# Designing a minibinder against ImmR

The target is the HTH-type transcriptional regulator ImmR from Bacillota.

Target sequence: MNTNDLANRLKFLRAKANYTQSYVCSKIHLSRSSYSNYENGLRVPPLDILKLLAEFYDTSLDYLVGMTDCPEKYPFASAEMYLLFATCQDMASPALNEVLSYACYRKQMEKH

Starting binder sequence: SEEEKKGPRELLQWLQERHAENKAAKARAIELRRQAGGKHEPLDRAVAFFQAHEARYEELIRAVQERLEELSQ

Here is the predicted structure of the unmutated complex.
Amino acid sequence: MNTNDLANRLKFLRAKANYTQSYVCSKIHLSRSSYSNYENGLRVPPLDILKLLAEFYDTSLDYLVGMTDCPEKYPFASAEMYLLFATCQDMASPALNEVLSYACYRKQMEKH
Amino acid sequence: SEEEKKGPRELLQWLQERHAENKAAKARAIELRRQAGGKHEPLDRAVAFFQAHEARYEELIRAVQERLEELSQ
């Protein structure tokens, strides 16, 4: 990735939403100079700022950094999620229901 | 400057971690495919996907390393 690709993607997302830089800065609490530097490719945002921008524009960190050309969020943000999907694709419904039941159980356990 | 390097350093670390996770997932997909008898079209596609992503991570990591080198001069 070069810094121009990230910057151009930020410009694209802002233009698509029809926002001004001022509006974006007010919503995500960034200074105008910082955001302008990111959008012009003069600086690479810190990772916490990249995550904030991805959430604000409803896109993925993968898109912003250049791992994908698709700006839309996808459920396969992690390699493990994609592998789970691939493994489950040809499961019969009873087996798939068992996997779903276990996933729900594990999710409930993570709350502890 | 050190402040200018913070973003690229954090991004590099994140990319390197994602790259390692992707390589591990590829290895796991290959092993699962072997356990399934070698014929499993969704896992074949997963292996190809992880291989393409491996190349993309290496490209992005190289680009961020070049940016950091640039900032150190």

All structures and binding effects described here are predicted by computation, not measured in the laboratory.

## The second helix and its neighbours

The first round makes the mutation H53R in the binder's second helix, where histidine rests against the target's M67. The mutant is predicted to stick about as well as the starting design, which remains the reference for comparison. R53 keeps the M67 contact and forms a salt bridge with the target's D62. Meanwhile, the binder's R67 loses its hydrogen bond to the target's L42 backbone, which may cancel the benefit.

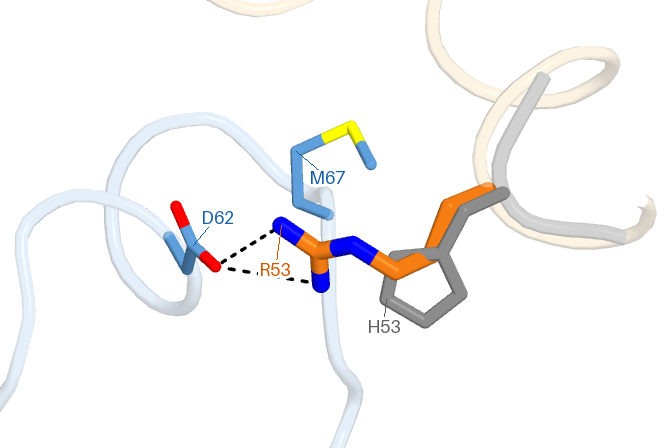
H53R beside the target's D62 and M67, with the old side chain gray, the new one orange and target residues blue. Only one of the repeated predictions is pictured each time, with dashes for its possible hydrogen bonds; the text follows the consensus of the predictions, so the two can differ.

Round 2 tests R67Q. This arginine lies against the target's T3 and donates the hydrogen bond to L42. With glutamine there, the binder is expected to bind far less strongly. No reliable complex emerges, suggesting that the shorter, neutral side chain cannot replace arginine's reach to the backbone.

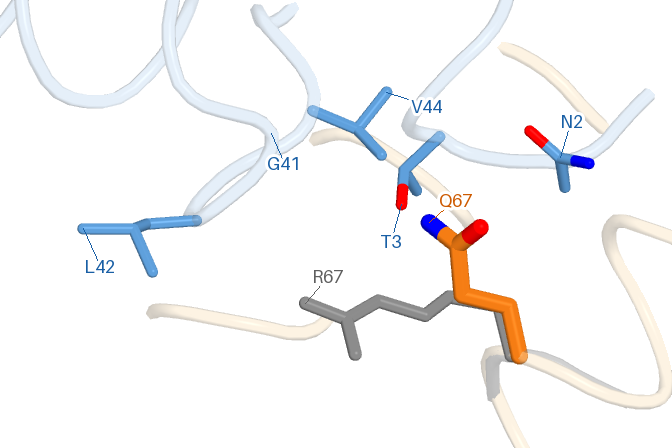
R67Q overlaid on the earlier pose, near the target's T3, G41 and L42.

P42L replaces a second-helix proline that touches the target's A86 and Q89. The complex is predicted to form less readily, and its arrangement is uncertain, so contacts offer no explanation.

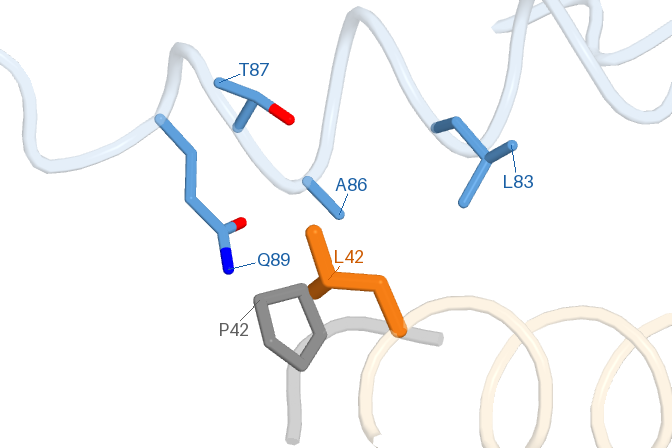
P42L with the target's L83, A86, T87 and Q89.

Round 4 combines E3D, R18Y and L32V in the first helix with R45L in the second. On the target, E3 grazes R43, R18 pairs with D62, L32 touches L83, and R45 hydrogen-bonds to Q89. Together the mutations greatly hurt predicted binding, leaving no dependable pose. Removing the arginines' polar contacts may contribute, but no mutation is isolated.

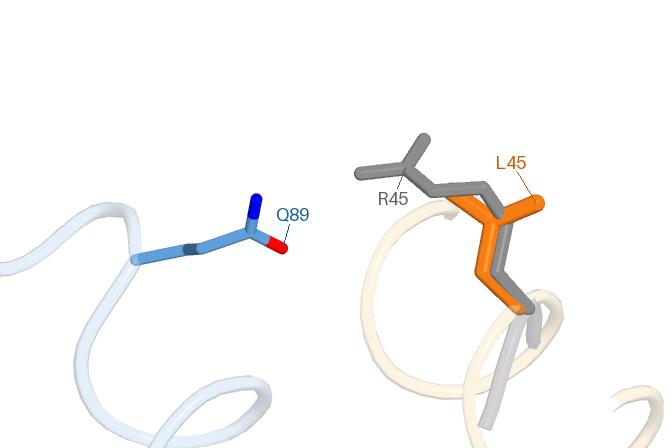
R45L overlaid on the earlier pose, beside the target's Q89.

## Around the target's 65–67 segment

R56K and L60P alter second-helix residues that lie against the target's M67. L60 also touches the target's G66, whose backbone accepts a hydrogen bond from R56. This binder is predicted to stick far worse than the reference and has no trustworthy placement. Proline lacks the amide hydrogen a helix needs, making it a plausible cause, although lysine may share responsibility.

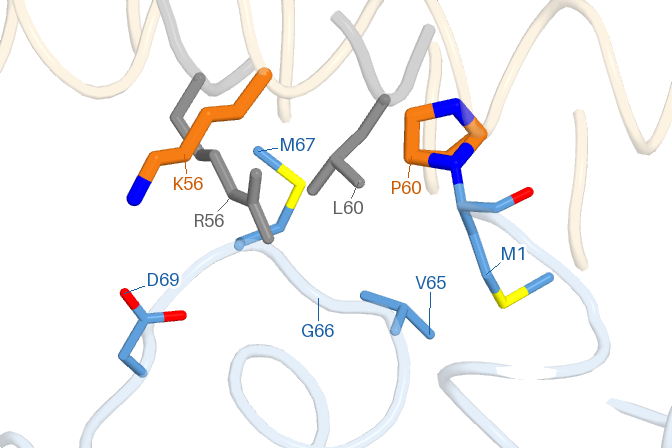
L60P and R56K near the target's V65, G66 and M67.

Round 6 introduces E10H, R45Y, R56A and V64I. The binder's E10 touches the target's L47 and hydrogen-bonds to its backbone, R45 and R56 bond to the target's Q89 and G66, and V64 has no persistent partner. So mutated, the binder is expected to bind much less strongly. The pose is unresolved, but alanine cannot make arginine's side-chain hydrogen bond, one of several possible losses.

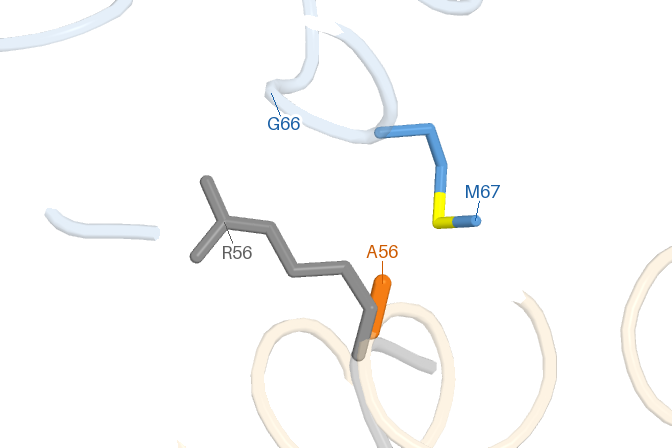
R56A overlaid on the earlier pose, with the target's G66 and M67.

Next, R56K, at the G66 contact, is paired with L11V, where a first-helix leucine meets the target's V65. The complex is predicted to form less readily, again without a reliable pose. Valine may be too short, or lysine a poor substitute for arginine. The penalty is smaller than in round 5, consistent with L60P having done harm there.

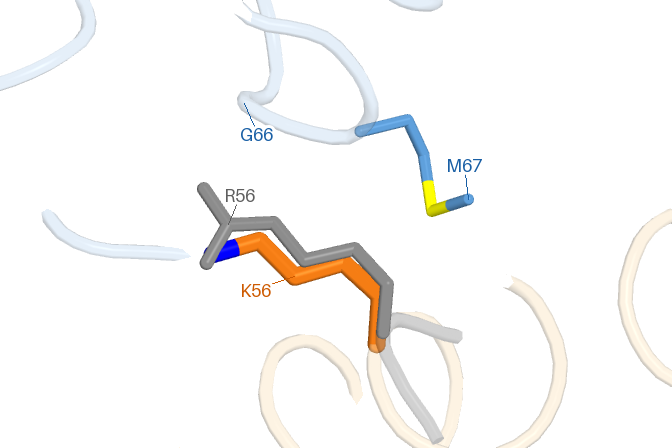
R56K beside the target's G66 and M67.

## The ends of the helices

Round 8 joins P42H, at the proline touching the target's A86 and Q89, with A63S, at an alanine against the target's M1. The pair neither helps nor hurts predicted binding, and the reference stands. S63 hydrogen-bonds to the target backbone at M1 and N2, while H42 finds no lasting partner. The binder's H40 and R45 also lose their bonds to the target's D90 and Q89. A gain at one end may balance losses at the other.

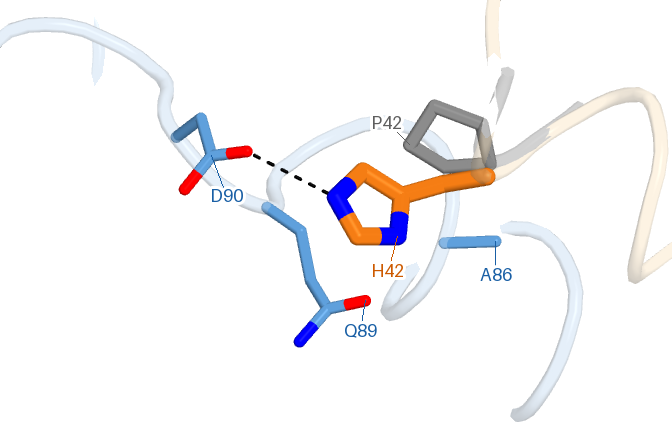
P42H with the target's A86, Q89 and D90.

K6R changes a first-helix lysine that has no consistent target contact. The mutant is predicted to stick better and becomes the reference. R6 lies against the target's P46 and forms a salt bridge with its D48. Elsewhere, the binder's L11 gains contact with the target's M1, and R45 loses its bond to Q89. Arginine's broad, charged tip probably engages the aspartate more steadily than lysine does.

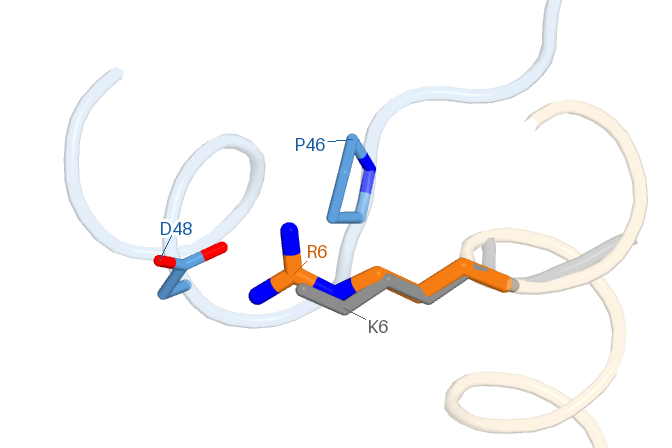
K6R beside the target's P46 and D48.

Round 10 makes E3K, G7K, A63I and R67F. On the target, E3 and G7 skim the 43–46 loop, A63 touches M1, and R67 bonds to the L42 backbone. Binding is expected to be far weaker, and no credible pose results. Phenylalanine cannot donate that hydrogen bond, and larger residues at 7 and 63 might add crowding.

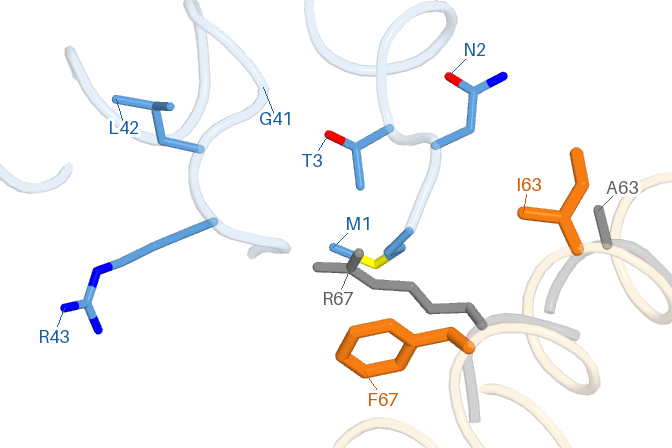
R67F and A63I near the target's M1, T3 and L42.

## The central hydrophobic surface

W14Y, R45Y, H53Y and Y57E come next. The first helix's W14 covers the target's L47, L61 and V65, R45 now only brushes its Y82, and H53 and Y57 meet its M67. The complex is predicted to form about as readily, so the reference is kept. The binder shifts: Y14 and Y53 hydrogen-bond to the target's D62, Y14 trades V65 for M67, Y45 settles against Y82, and E57 still touches M67. This surface appears to accept an alternative arrangement of aromatic rings without rewarding it.

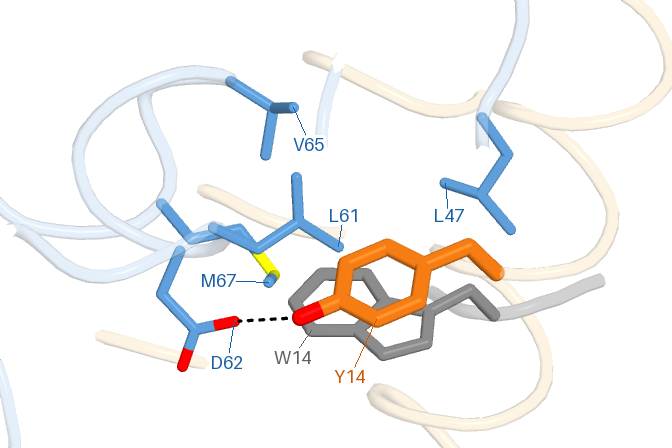
W14Y among the target's L47, L61, D62, V65 and M67.

Round 12 comprises E3A, A29V, F50P and Y57M. E3 and A29 lightly touch the target's R43 and L83, while F50 rests on its A79 and Y82, and Y57 on its M67. The set hurts predicted binding. M57 retains its partner, but the other new residues make no steady contact. F50P is a likely contributor because it removes a ring and puts proline inside a helix.

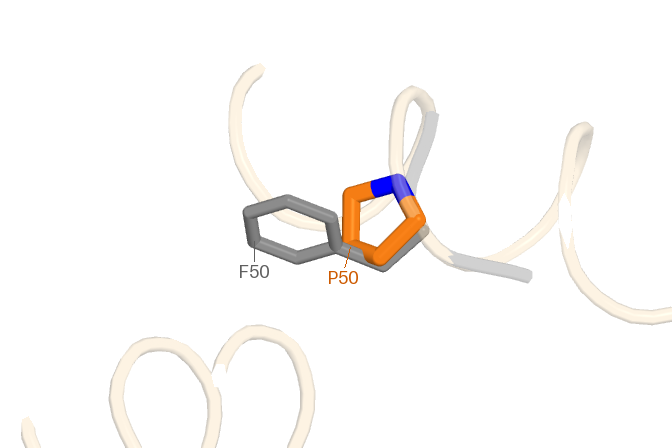
The site of F50P, with the old binder overlaid on the new pose.

Round 13 brings together E4A, R45K, H53R and L60I. E4 and R45 graze the target's R43 and Y82. H53 and L60 touch its M67, and L60 also contacts its M1, including through a backbone hydrogen bond. This binder is predicted to stick better and becomes the reference. On the target, A4 packs against R43, K45 still only brushes Y82, and I60 sits against G66 and M67. R53 pairs with D62, which the binder's R18 releases. Because H53R alone made little difference, the gain probably depends on the other mutations or the combination.

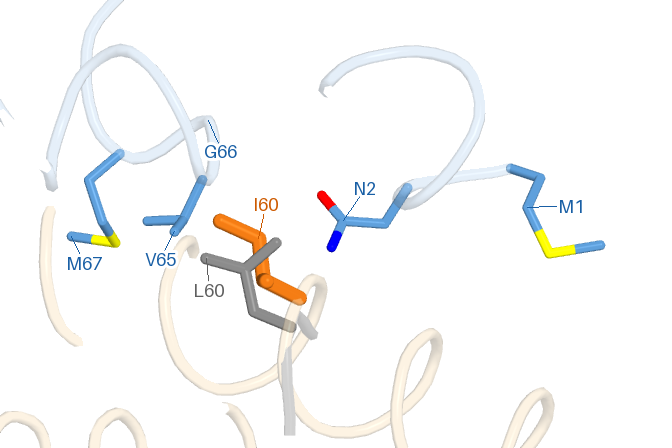
L60I with the target's M1, V65, G66 and M67.

F49W and R53M change the binder's ring against the target's Y82 and its arginine against D62 and M67. The mutant is expected to bind less strongly. W49 loses steady contact, and M53 keeps M67 but cannot form the salt bridge, which returns to the binder's R18. A poor fit for tryptophan, the lost charge, or both could be responsible.

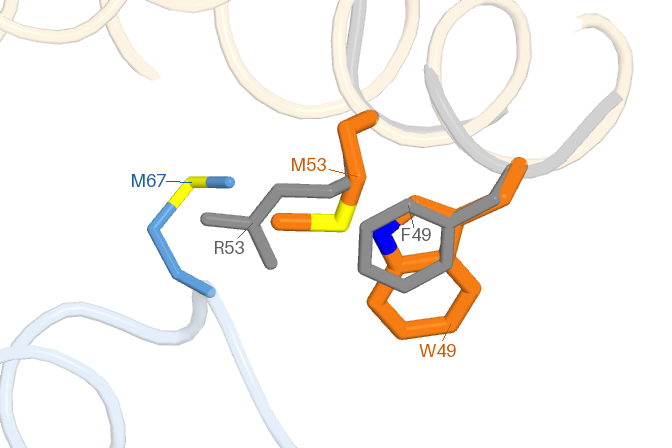
R53M and F49W with the target's M67, the old binder overlaid on the new pose.

## The target's loops and its 79–89 stretch

Round 15 pairs P42Y with R67W. The proline touches the target's Q89, and the arginine contacts its T3 and L42 backbone. The complex is predicted to form much less readily. Y42 reaches the target's A86 and W67 lies against its T3 and V44, but the backbone hydrogen bond disappears, as do contacts from the binder's R28 and F50 to the target's L83. The new packing apparently cannot repay these losses.

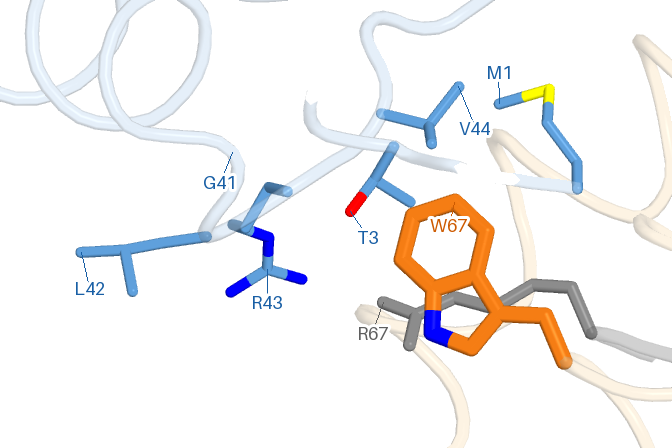
R67W near the target's T3, L42 and V44.

A46K and A63G replace second-helix alanines touching the target's Y82 and N2, respectively. The pair helps predicted binding and is carried forward as the reference. K46 extends along the target's E80 and L83 and forms a salt bridge with E80, while G63 only skims M1. The binder's K45, F49 and I60 gain contacts with the target's L83, A79 and M1. Lysine suits a site that offers both a hydrophobic surface and an acid, although its effect cannot be separated from glycine's.

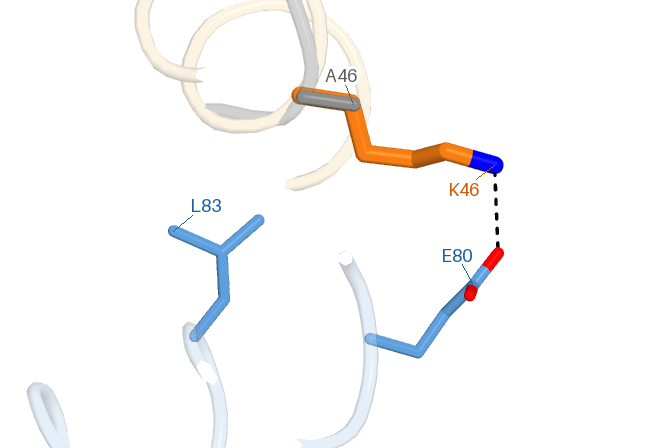
A46K with the target's E80 and L83, the old binder overlaid on the new pose.

Round 17 applies E3M, G7A, Y57F and R67N. E3 and G7 brush the target's 43–46 loop, Y57 rests on its M67, and R67 touches its T3 and now bonds to the backbone of both G41 and L42. This binder is predicted to stick worse than the reference. M3 has no steady partner, A7 meets the target's V44 and P46, and F57 keeps M67. N67 retains only T3, and the binder's A4 and R6 lose their contacts. Losing polar attachments on both helices probably outweighs the added packing.

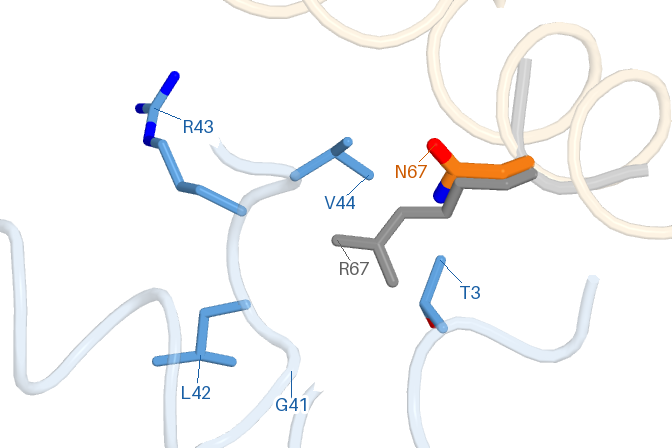
R67N near the target's T3, G41 and L42.

Round 18 tests L11R, F49V, R53K and R67L. On the target, these positions engage V65, the A79 and Y82 patch, D62 and M67, and T3 and the 41–42 backbone, respectively. Binding is expected to be far weaker, with no dependable pose. Placing a charge against the target's V65 and removing the hydrogen-bond donor at binder position 67 are both plausible causes.

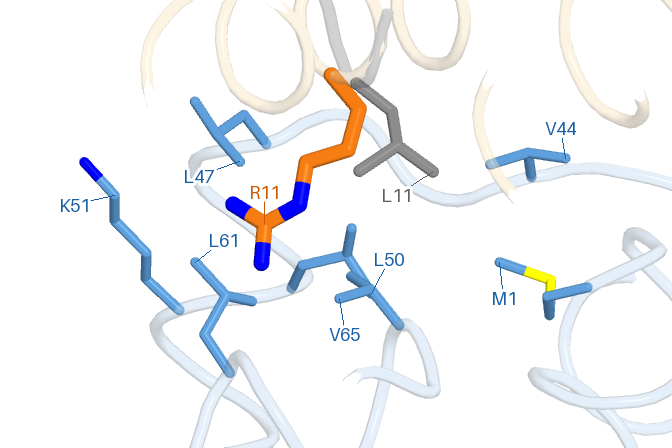
L11R overlaid on the earlier pose, near the target's L47, L61 and V65.

## What the target wants from a binder

The best design is the reference from round 16, carrying E4A, K6R, R45K, A46K, H53R, L60I and A63G. It is predicted to bind far better than the starting design, with a confidently modelled interface.

Final binder sequence: SEEAKRGPRELLQWLQERHAENKAAKARAIELRRQAGGKHEPLDKKVAFFQAREARYEEIIRGVQERLEELSQ

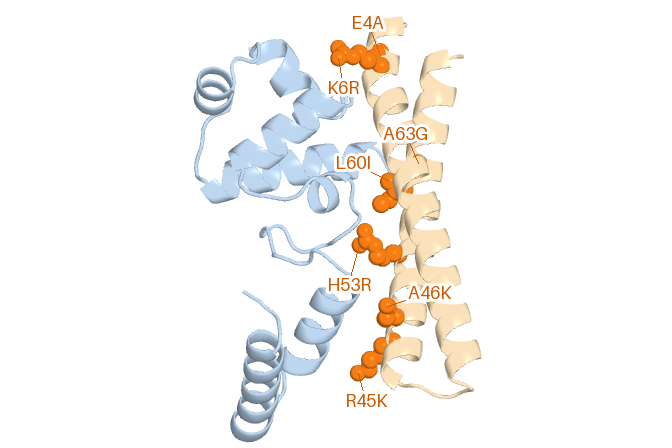
The final complex, with the target pale blue, the binder pale orange and side chains that differ from the start shown as orange spheres.

The predictions favor a hydrophobic centre. The binder's L11 and W14 cover the target's V65, L47 and L61, while Y57 and I60 meet its M67, and F49 and F50 lie on the patch around its A79. Some substitution is tolerated here, as the tyrosine-rich variant shows.

Around that centre, they favor long, positive side chains facing target acids: R6 for D48, K46 for E80, and R53 for D62. Only K6R shows a predicted gain on its own. Arginine is also preferred at binder positions 67 and 56, where it donates hydrogen bonds to the target backbone at G41 and L42, and at G66. Every variant lacking either arginine fares worse, though only R67Q tests such a loss alone.

The predictions argue against replacing these arginines and, more tentatively, against proline within the second helix at 50 or 60, a shorter or charged residue at 11, and a change of ring size at 49.